# Side-chain swaps in a minibinder against a MerR regulatory protein

The target is a MerR regulatory protein from Actinomycetes.

Target sequence: MKSSSVELSIGELAARFGLAPHVLRHWESIGLLRPARRVNGRRRYTAEHVGLVALILRGKDAGFSLEQMRDLLVAPDGETRRALLTDHLAALDAKIAQLQRARALVEHTLKCTADDFLTCPDLHALLDELVAESLAVPDPAQRSGPSCLARQEP

Starting binder sequence: SAAEVEAGWALLFDFYASLDPEQFSEEQLQDKLDFLDALERRFPGNEDMVAFIRGLKQRIQDYQEERRRQQRQQQQ

Modelled complex:
């Protein structure tokens, strides 16, 4: 049982969201979007499809792959959907932790200007480790490794 | 607020993913229509959300009409 109110072509639907029609054809090919019907071989879409495209774009902004979004939409029950969402939360948490570590590295790097480099003992130790790691015969001496990607904390 | 809009989309996702009109009584379908009405009133300026809500309402209403038509045929 499908909506009977179909008034959009693929071009009209795509243009509403600033997409090329081939994007919607790709989504159809992977099972993410299906037209309401075809009239003389041309795809027809409804108001429901406008909302579905908006939902898909928001899912992409939330870090879901197109395949993950398809799996969410075709999941057989709420328990399966909850499990998929829980897995994605764990992946987002891991990415947050990774980004926080990267942010900390950039912060320490920003503190390492040419003028500030000599006054940052922790940064000197990091630099010593980096130099030691980057050479075929690294020198473990404490002044031999840059571990700072250099710059300051705001 | 942007947080309220995102909550609205999350509610609509769950609604859409769980919508199988054949599994619901007429009363349950009416409750779903009432929920969609309330959500539409909360976000009247969000054109994409309103389009989604109206599309989902139309799908439920089309099913209700078909069910009523079949019931009339069975009572003959």
């Amino acid at each position: 049982m499908k909506s009977s109110s179909v008034e959009l072509s693929i071009g009209e639907l795509a243009a509403r969201f600033g997409l090329a029609p081939h994007v919607l054809r790709h989504w159809e090919s992977i099972g993410l979007l299906r037209p309401a019907r075809r009239v003389n071989g041309r795809r027809r879409y409804t108001a429901e499809h406008v909302g579905l495209v908006a939902l898909i774009l928001r899912g992409k902004d939330a870090g879901f792959s197109l395949e993950q979004m398809r799996d969410l939409l075709v999941a057989p029950d709420g328990e399966t959907r909850r499990a998929l969402l829980t897995d994605h939360l764990a992946a987002l948490d891991a990415k947050i932790a990774q980004l926080q570590r990267a942010r900390a590295l950039v912060e320490h790097t920003l503190k390492c200007t040419a003028d500030d480099f000599l006054t940052c003992p922790d940064l000197h130790a990091l630099l010593d480790e980096l130099v030691a790691e980057s050479l075929a015969v690294p020198d473990p001496a404490q002044r031999s490794g840059p571990s700072c990607l250099a710059r300051q904390e705001p | 607020s942007a947080a309220e809009v995102e909550a609205g989309w999350a509610l609509l996702f769950d609604f859409y993913a769980s919508l199988d009109p054949e599994q619901f009584s007429e009363e349950q379908l009416q409750d779903k229509l009432d929920f969609l009405d309330a959500l539409e009133r909360r976000f009247p300026g969000n054109e994409d959300m309103v389009a989604f809500i109206r599309g989902l309402k139309q799908r439920i209403q089309d099913y209700q009409e078909e069910r009523r038509r079949q019931q009339r045929q069975q009572q003959q």

All structures and binding effects described here are computed, not measured.

## Round 1: G55→L

The swap G55→L puts leucine in the binder's third helix, where glycine only grazes target A47 and E48. The variant is predicted to bind much more weakly, so the starting sequence remains the working design. No reliable bound arrangement emerges, which leaves no new contacts to inspect. Glycine may let the helix approach the target more closely than leucine allows.

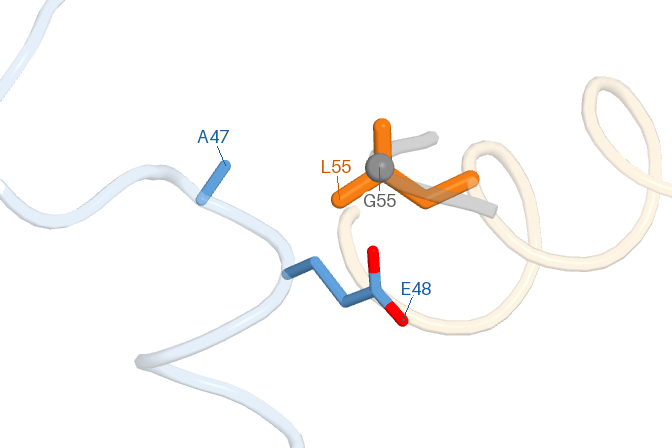
G55→L near target A47 and E48, with the old side chain in gray, the new one in orange and target residues in blue. Each close-up shows one of several predicted models, with close polar atoms joined by dashes; the text follows the consensus of the predictions, so the two can differ.

## Round 2: A17→E and L56→F

Binder A17, in the first helix, rests against target R81, while binder L56, in the third, lies against target E48. With A17→E and L56→F together, predicted affinity falls sharply, and the binder's placement becomes uncertain. Glutamate might seem a natural partner for arginine, but both swaps add bulk at existing contacts, and either could cause crowding.

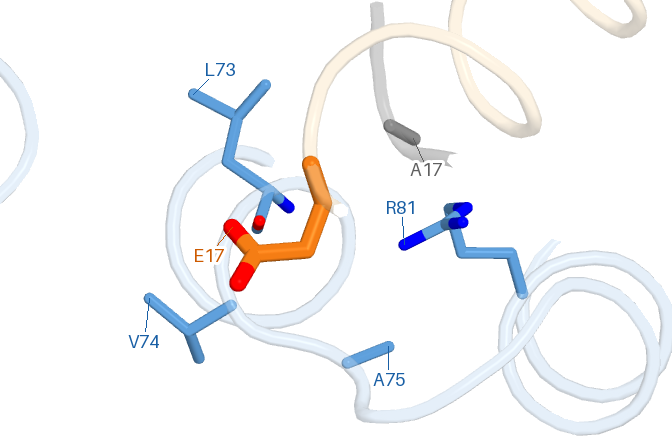
A17→E with target L73, V74, A75 and R81.

## Round 3: E47→L and D48→L

E47→L and D48→L replace neighboring acids in the binder's third helix. E47 only brushes target R16, whereas D48 forms a salt bridge with that arginine and touches target F17 and A54. The pair comes out far behind in the prediction, with no well-defined complex. Losing the salt bridge is a plausible cause, though the two swaps cannot be separated here.

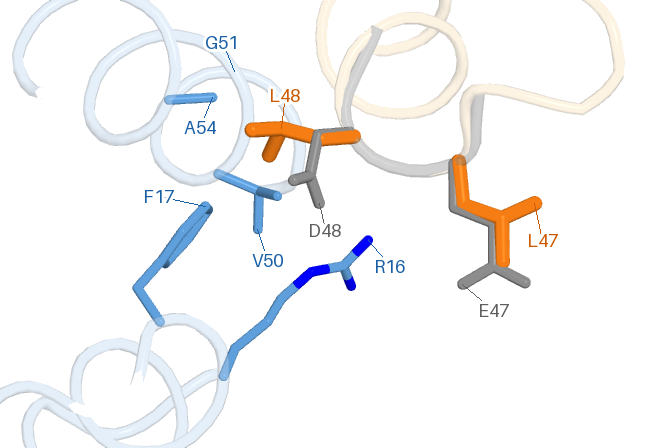
E47→L and D48→L overlaid on the working design's pose, with target R16, F17, V50, G51 and A54.

## Round 4: F52→Y

Binder F52 reaches from the third helix to target E48, G51, L52 and L55. F52→Y adds just a hydroxyl to its ring. The modelled interface deteriorates severely, and the binder no longer docks convincingly. The ring sits on a largely nonpolar patch, where a hydroxyl probably lacks either room or a hydrogen-bond partner to make up for the water it sheds.

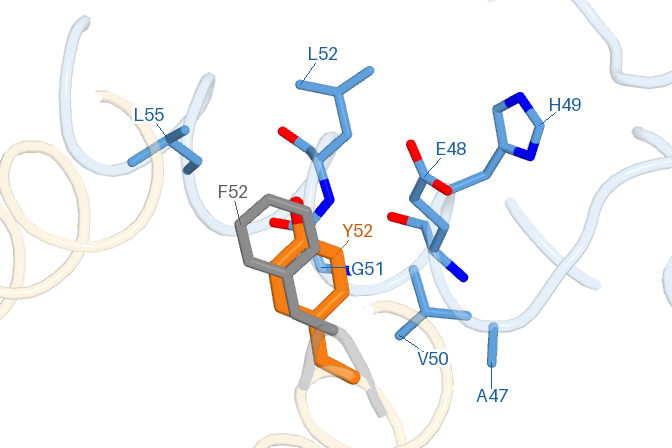
F52→Y overlaid on the working design's pose, with nearby target residues including E48, G51, L52 and L55.

## Round 5: E6→W and Q58→N

E6→W replaces a first-helix glutamate that forms a salt bridge with target R58. Q58→N shortens a third-helix glutamine that hardly reaches target S3. This variant is predicted to bind far worse, and its position on the target is unresolved. Tryptophan cannot preserve the charge pair, which may explain the loss, although the asparagine could also contribute.

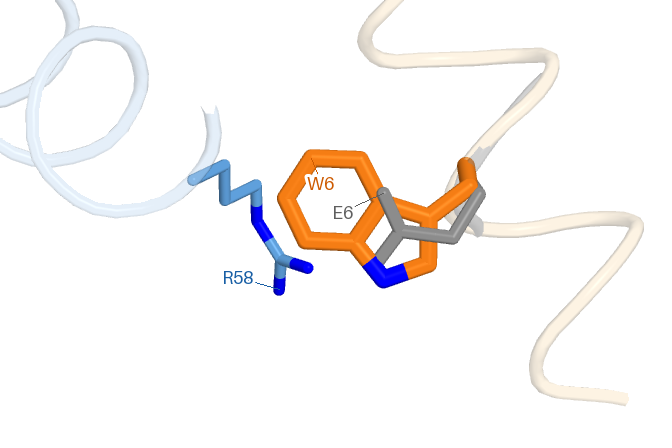
E6→W superimposed on the working design's pose, beside target R58.

## Round 6: E47→K and R59→M

In the binder's third helix, E47→K reverses a charge in glancing contact with target R16, and R59→M replaces the salt-bridge partner of target E48. Predicted affinity falls steeply, leaving no dependable model of the contacts. Both swaps could be electrostatically costly: lysine brings positive charge near an arginine, and methionine offers the target's glutamate no countercharge.

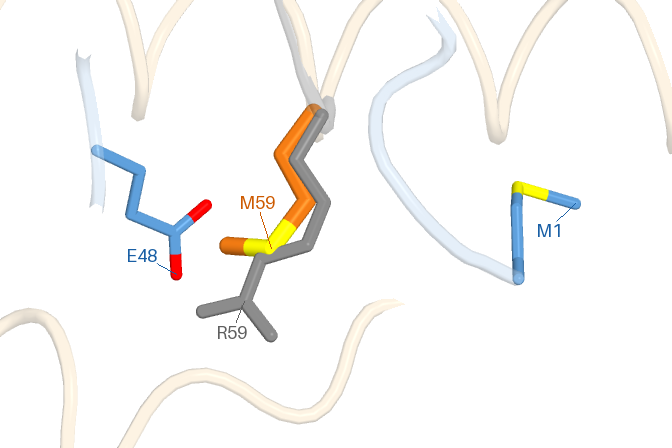
R59→M superimposed on the working design's pose, with target M1 and E48.

## Round 7: A51→L and F52→A

A51→L and F52→A shift bulk between adjacent third-helix positions. Binder A51 touches target V50, and F52 covers target E48, G51, L52 and L55. The combination is predicted to bind much more weakly and finds no clear binding position. Alanine probably leaves the ring's space empty, and a leucine one position earlier points in a different direction, so it is unlikely to fill the gap.

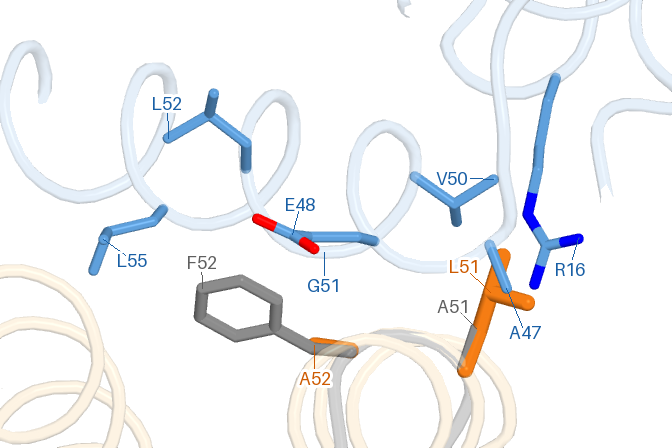
A51→L and F52→A overlaid on the working design's pose, with target residues including V50, G51, L52 and L55.

## Round 8: G55→N and Y63→I

G55→N puts a polar side chain where the binder's third helix skims target A47 and E48. Farther along, Y63→I changes a residue with no consistent target contact. The variant comes out far behind in the prediction, and its docking is uncertain. Since leucine alone also fares badly at binder position 55, limited space is a reasonable guess, though an effect of Y63→I cannot be excluded.

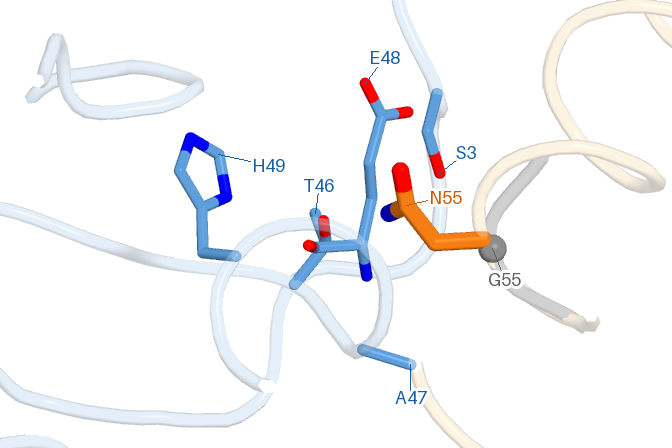
G55→N overlaid on the working design's pose, near target S3, T46, A47, E48 and H49.

## Round 9: F52→L

F52→L keeps a hydrophobic binder side chain facing target E48, G51, L52 and L55, but makes it smaller and branched. The design is predicted to bind far worse, with no trustworthy bound structure. Taken with the tyrosine result, this suggests that the patch needs both the broad, flat shape of phenylalanine and its nonpolar tip.

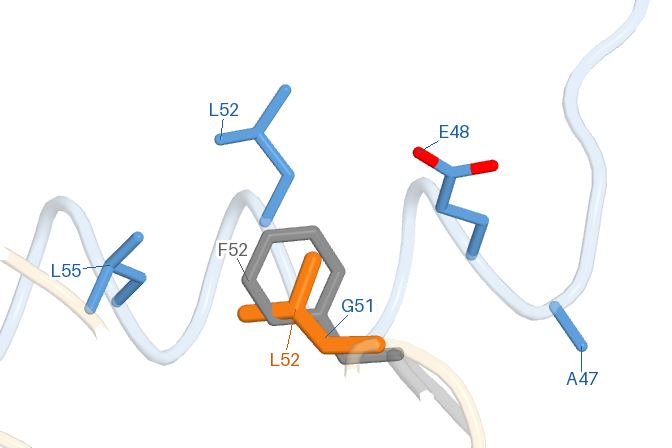
F52→L with target A47, E48, G51, L52 and L55.

## Round 10: E47→Q and F52→Y

E47→Q neutralizes the binder acid that brushes target R16, while F52→Y alters the ring lying on target E48, G51, L52 and L55. The modelled interface deteriorates greatly, so the starting sequence is still the working design. The new contacts cannot be assigned. Tyrosine alone is enough for a large loss in round 4, and glutamine evidently does not rescue it.

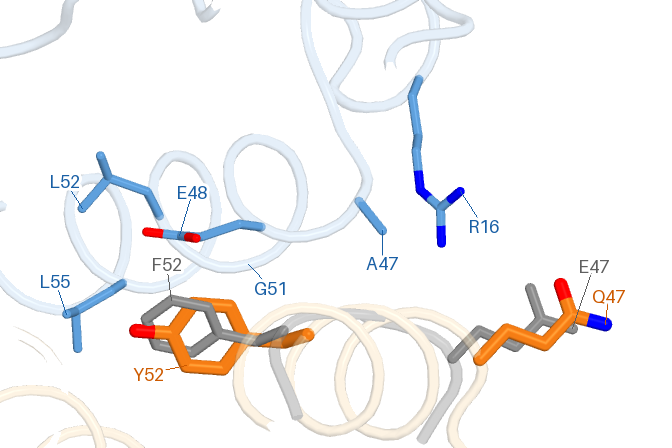
E47→Q and F52→Y superimposed on the working design's pose, with target residues including R16, E48, L52 and L55.

## Round 11: D20→R and Q58→D

D20→R changes a binder loop residue that has no lasting target contact. Q58→D puts an acid in the third helix, where glutamine just reaches target S3. The pair is predicted to bind more tightly, and both swaps enter the working design.

Binder R20 now hydrogen-bonds to the backbone of target A75. Binder D58 sits against target S3 and S4, hydrogen-bonding to S3 and to the backbone of S4. Arginine is a long-reaching donor, and aspartate readily accepts bonds from serine hydroxyls and backbone amides, so either or both could account for the gain.

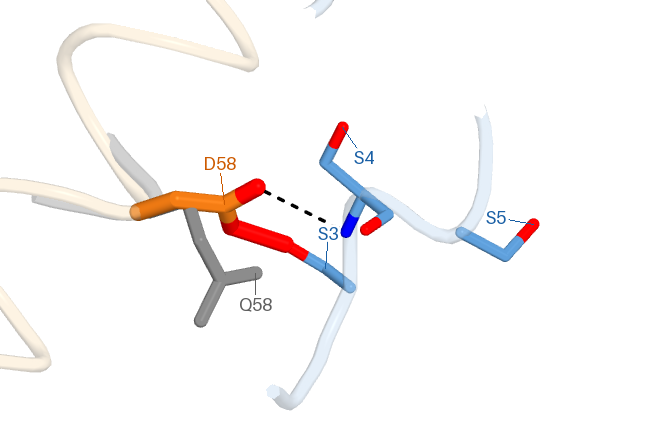
Q58→D beside target S3, S4 and S5.

## Round 12: D48→P

D48→P places proline near the start of the binder's third helix, where aspartate pairs with target R16 and touches F17 and A54. Predicted affinity falls far below that of the updated working design. Proline makes only faint contact with target F17, V50, G51 and A54, and the salt bridge is gone. That loss probably matters, though proline may also disturb the local backbone.

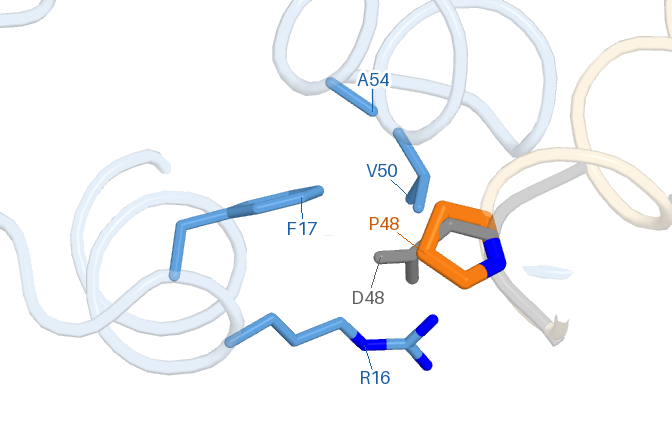
D48→P with target R16, F17, V50 and A54.

## Round 13: F13→L

F13→L trims a first-helix side chain that lies against target L55, L72 and L73. The modelled interface improves, and leucine is carried forward.

Binder L13 keeps contact with target L55 and L73 but gives up L72. Elsewhere, binder A17 gains contact with target L73, while binder D58 stops resting against target S3. The smaller side chain may let the first helix settle more comfortably on these leucines. The same swap is very costly at binder position 52, so two hydrophobic sites can have quite different shape preferences.

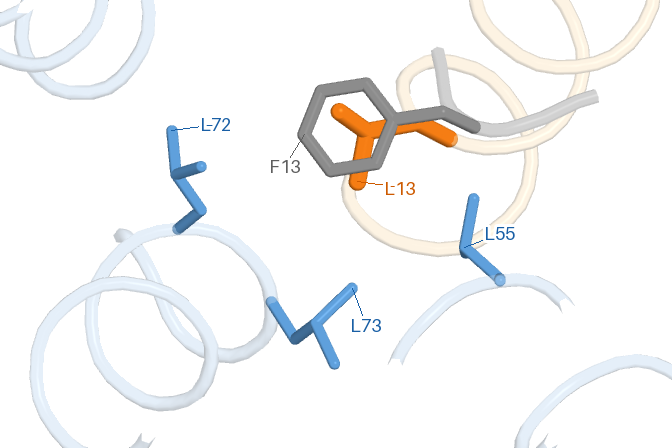
F13→L among target L55, L72 and L73.

## Round 14: W9→Y and D48→E

W9→Y shrinks the first-helix ring that covers target A54, L55 and R58. D48→E lengthens the binder acid that pairs with target R16 and touches F17 and A54. The variant is predicted to bind much more weakly and cannot be placed reliably. Both swaps look conservative, but tyrosine may cover too little surface, and glutamate may put its charge in an awkward spot. Their separate effects are unknown.

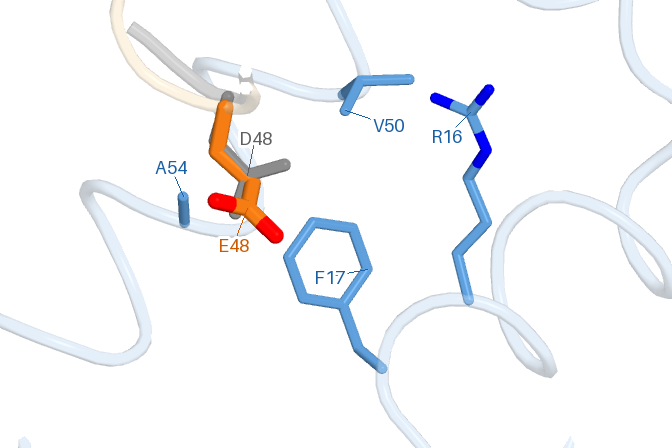
D48→E with target R16, F17, V50 and A54.

## Round 15: A51→I and D58→F

A51→I and D58→F add hydrophobic bulk to the binder's third helix. In the working design's current model, A51 touches target A47 and V50, while D58 only grazes target S4. The pair comes out far behind in the prediction.

Binder I51 retains alanine's partners, and F58 lies against target S4. Binder Y16 also gains contact with target E48, and binder E47 forms a salt bridge with target R16. These contacts do not explain the loss. Isoleucine's weaker preference for helices or phenylalanine's inability to hydrogen-bond like aspartate might contribute.

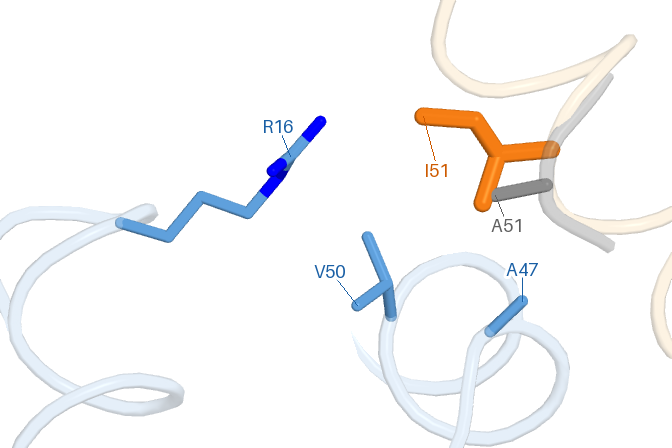
A51→I near target R16, A47 and V50.

## Round 16: S18→D and N46→E

S18→D adds an acid to the first helix, where serine lightly touches target R81. N46→E adds another at a binder loop position with no persistent target contact. Predicted affinity rises, and the working design takes both swaps.

Binder D18 forms a salt bridge with target R81, while binder E46 still has no regular partner on the target. The new charge pair is a plausible explanation, but neither swap is tested alone.

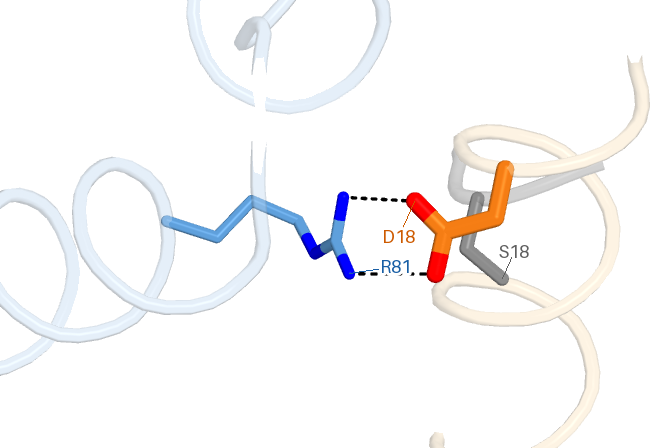
S18→D beside target R81.

## Round 17: D14→K

D14→K reverses the charge of a first-helix residue that also forms a salt bridge with target R81. The variant is predicted to bind far worse, so aspartate stays. Lysine makes only marginal contact with the arginine. The likely cause is that an attraction gives way to repulsion, which binder D18 apparently cannot offset.

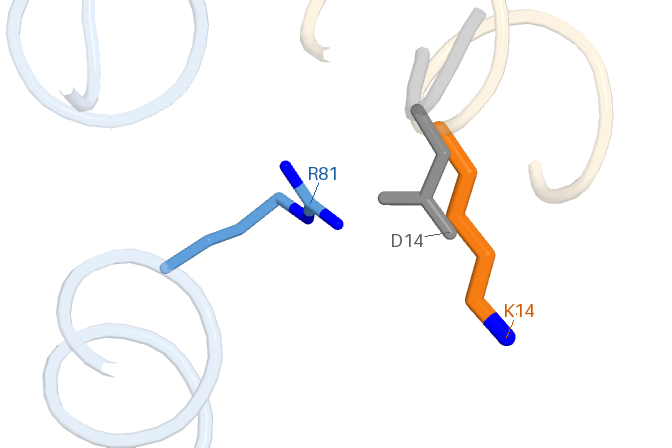
D14→K beside target R81.

## The best design and what the predictions favor

The best design is the working design from round 16, which is predicted to bind far more tightly than the start. It carries F13→L, S18→D, D20→R, N46→E and Q58→D.

Final binder sequence: SAAEVEAGWALLLDFYADLRPEQFSEEQLQDKLDFLDALERRFPGEEDMVAFIRGLKDRIQDYQEERRRQQRQQQQ

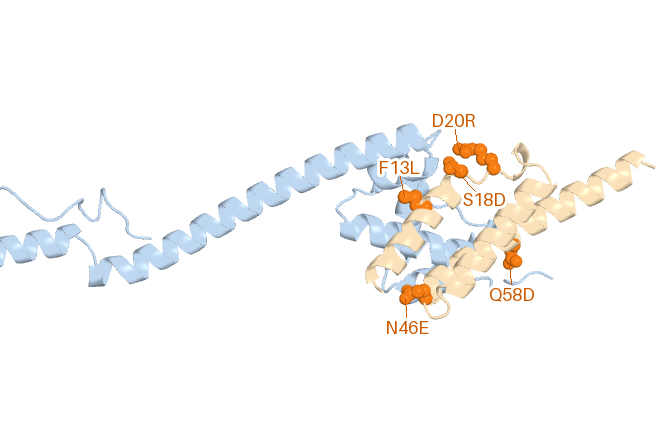
The whole final complex, with the target in pale blue, the binder in pale orange and side chains that differ from the start as orange spheres.

The predictions favor a hydrophobic center supplied by the binder's first and third helices. The clearest preference is phenylalanine at binder position 52, against target E48, G51, L52 and L55. Leucine is preferred to phenylalanine at binder position 13, beside target L55. Binder W9 covers target G51, A54, L55 and R58, and binder Y16 touches target L52 and L73. Binder A17, A51 and L56 complete the packing, though none of these last five positions is varied alone.

Around that center, the models favor complementary charges. Binder E6 pairs with target R58, binder D14 and D18 with target R81, and binder D48 with target R16. Binder R59 meets target E48, and binder D62 meets target K2. Single swaps most directly support the aspartates at 14 and 48. At the edge, binder D58 hydrogen-bonds to target S3 and S4 in the final model. Binder R20 and E46 arrive in favorable pairs but are not among that model's main contacts.

The predictions argue against tyrosine or a smaller side chain at binder position 52, bulk in place of G55, positive charge at 14 and proline at 48. Every variant that trades a salt-bridging residue for a hydrophobic one also falls far behind. Overall, they favor a closely fitted nonpolar center bordered by well-placed charges and hydrogen bonds.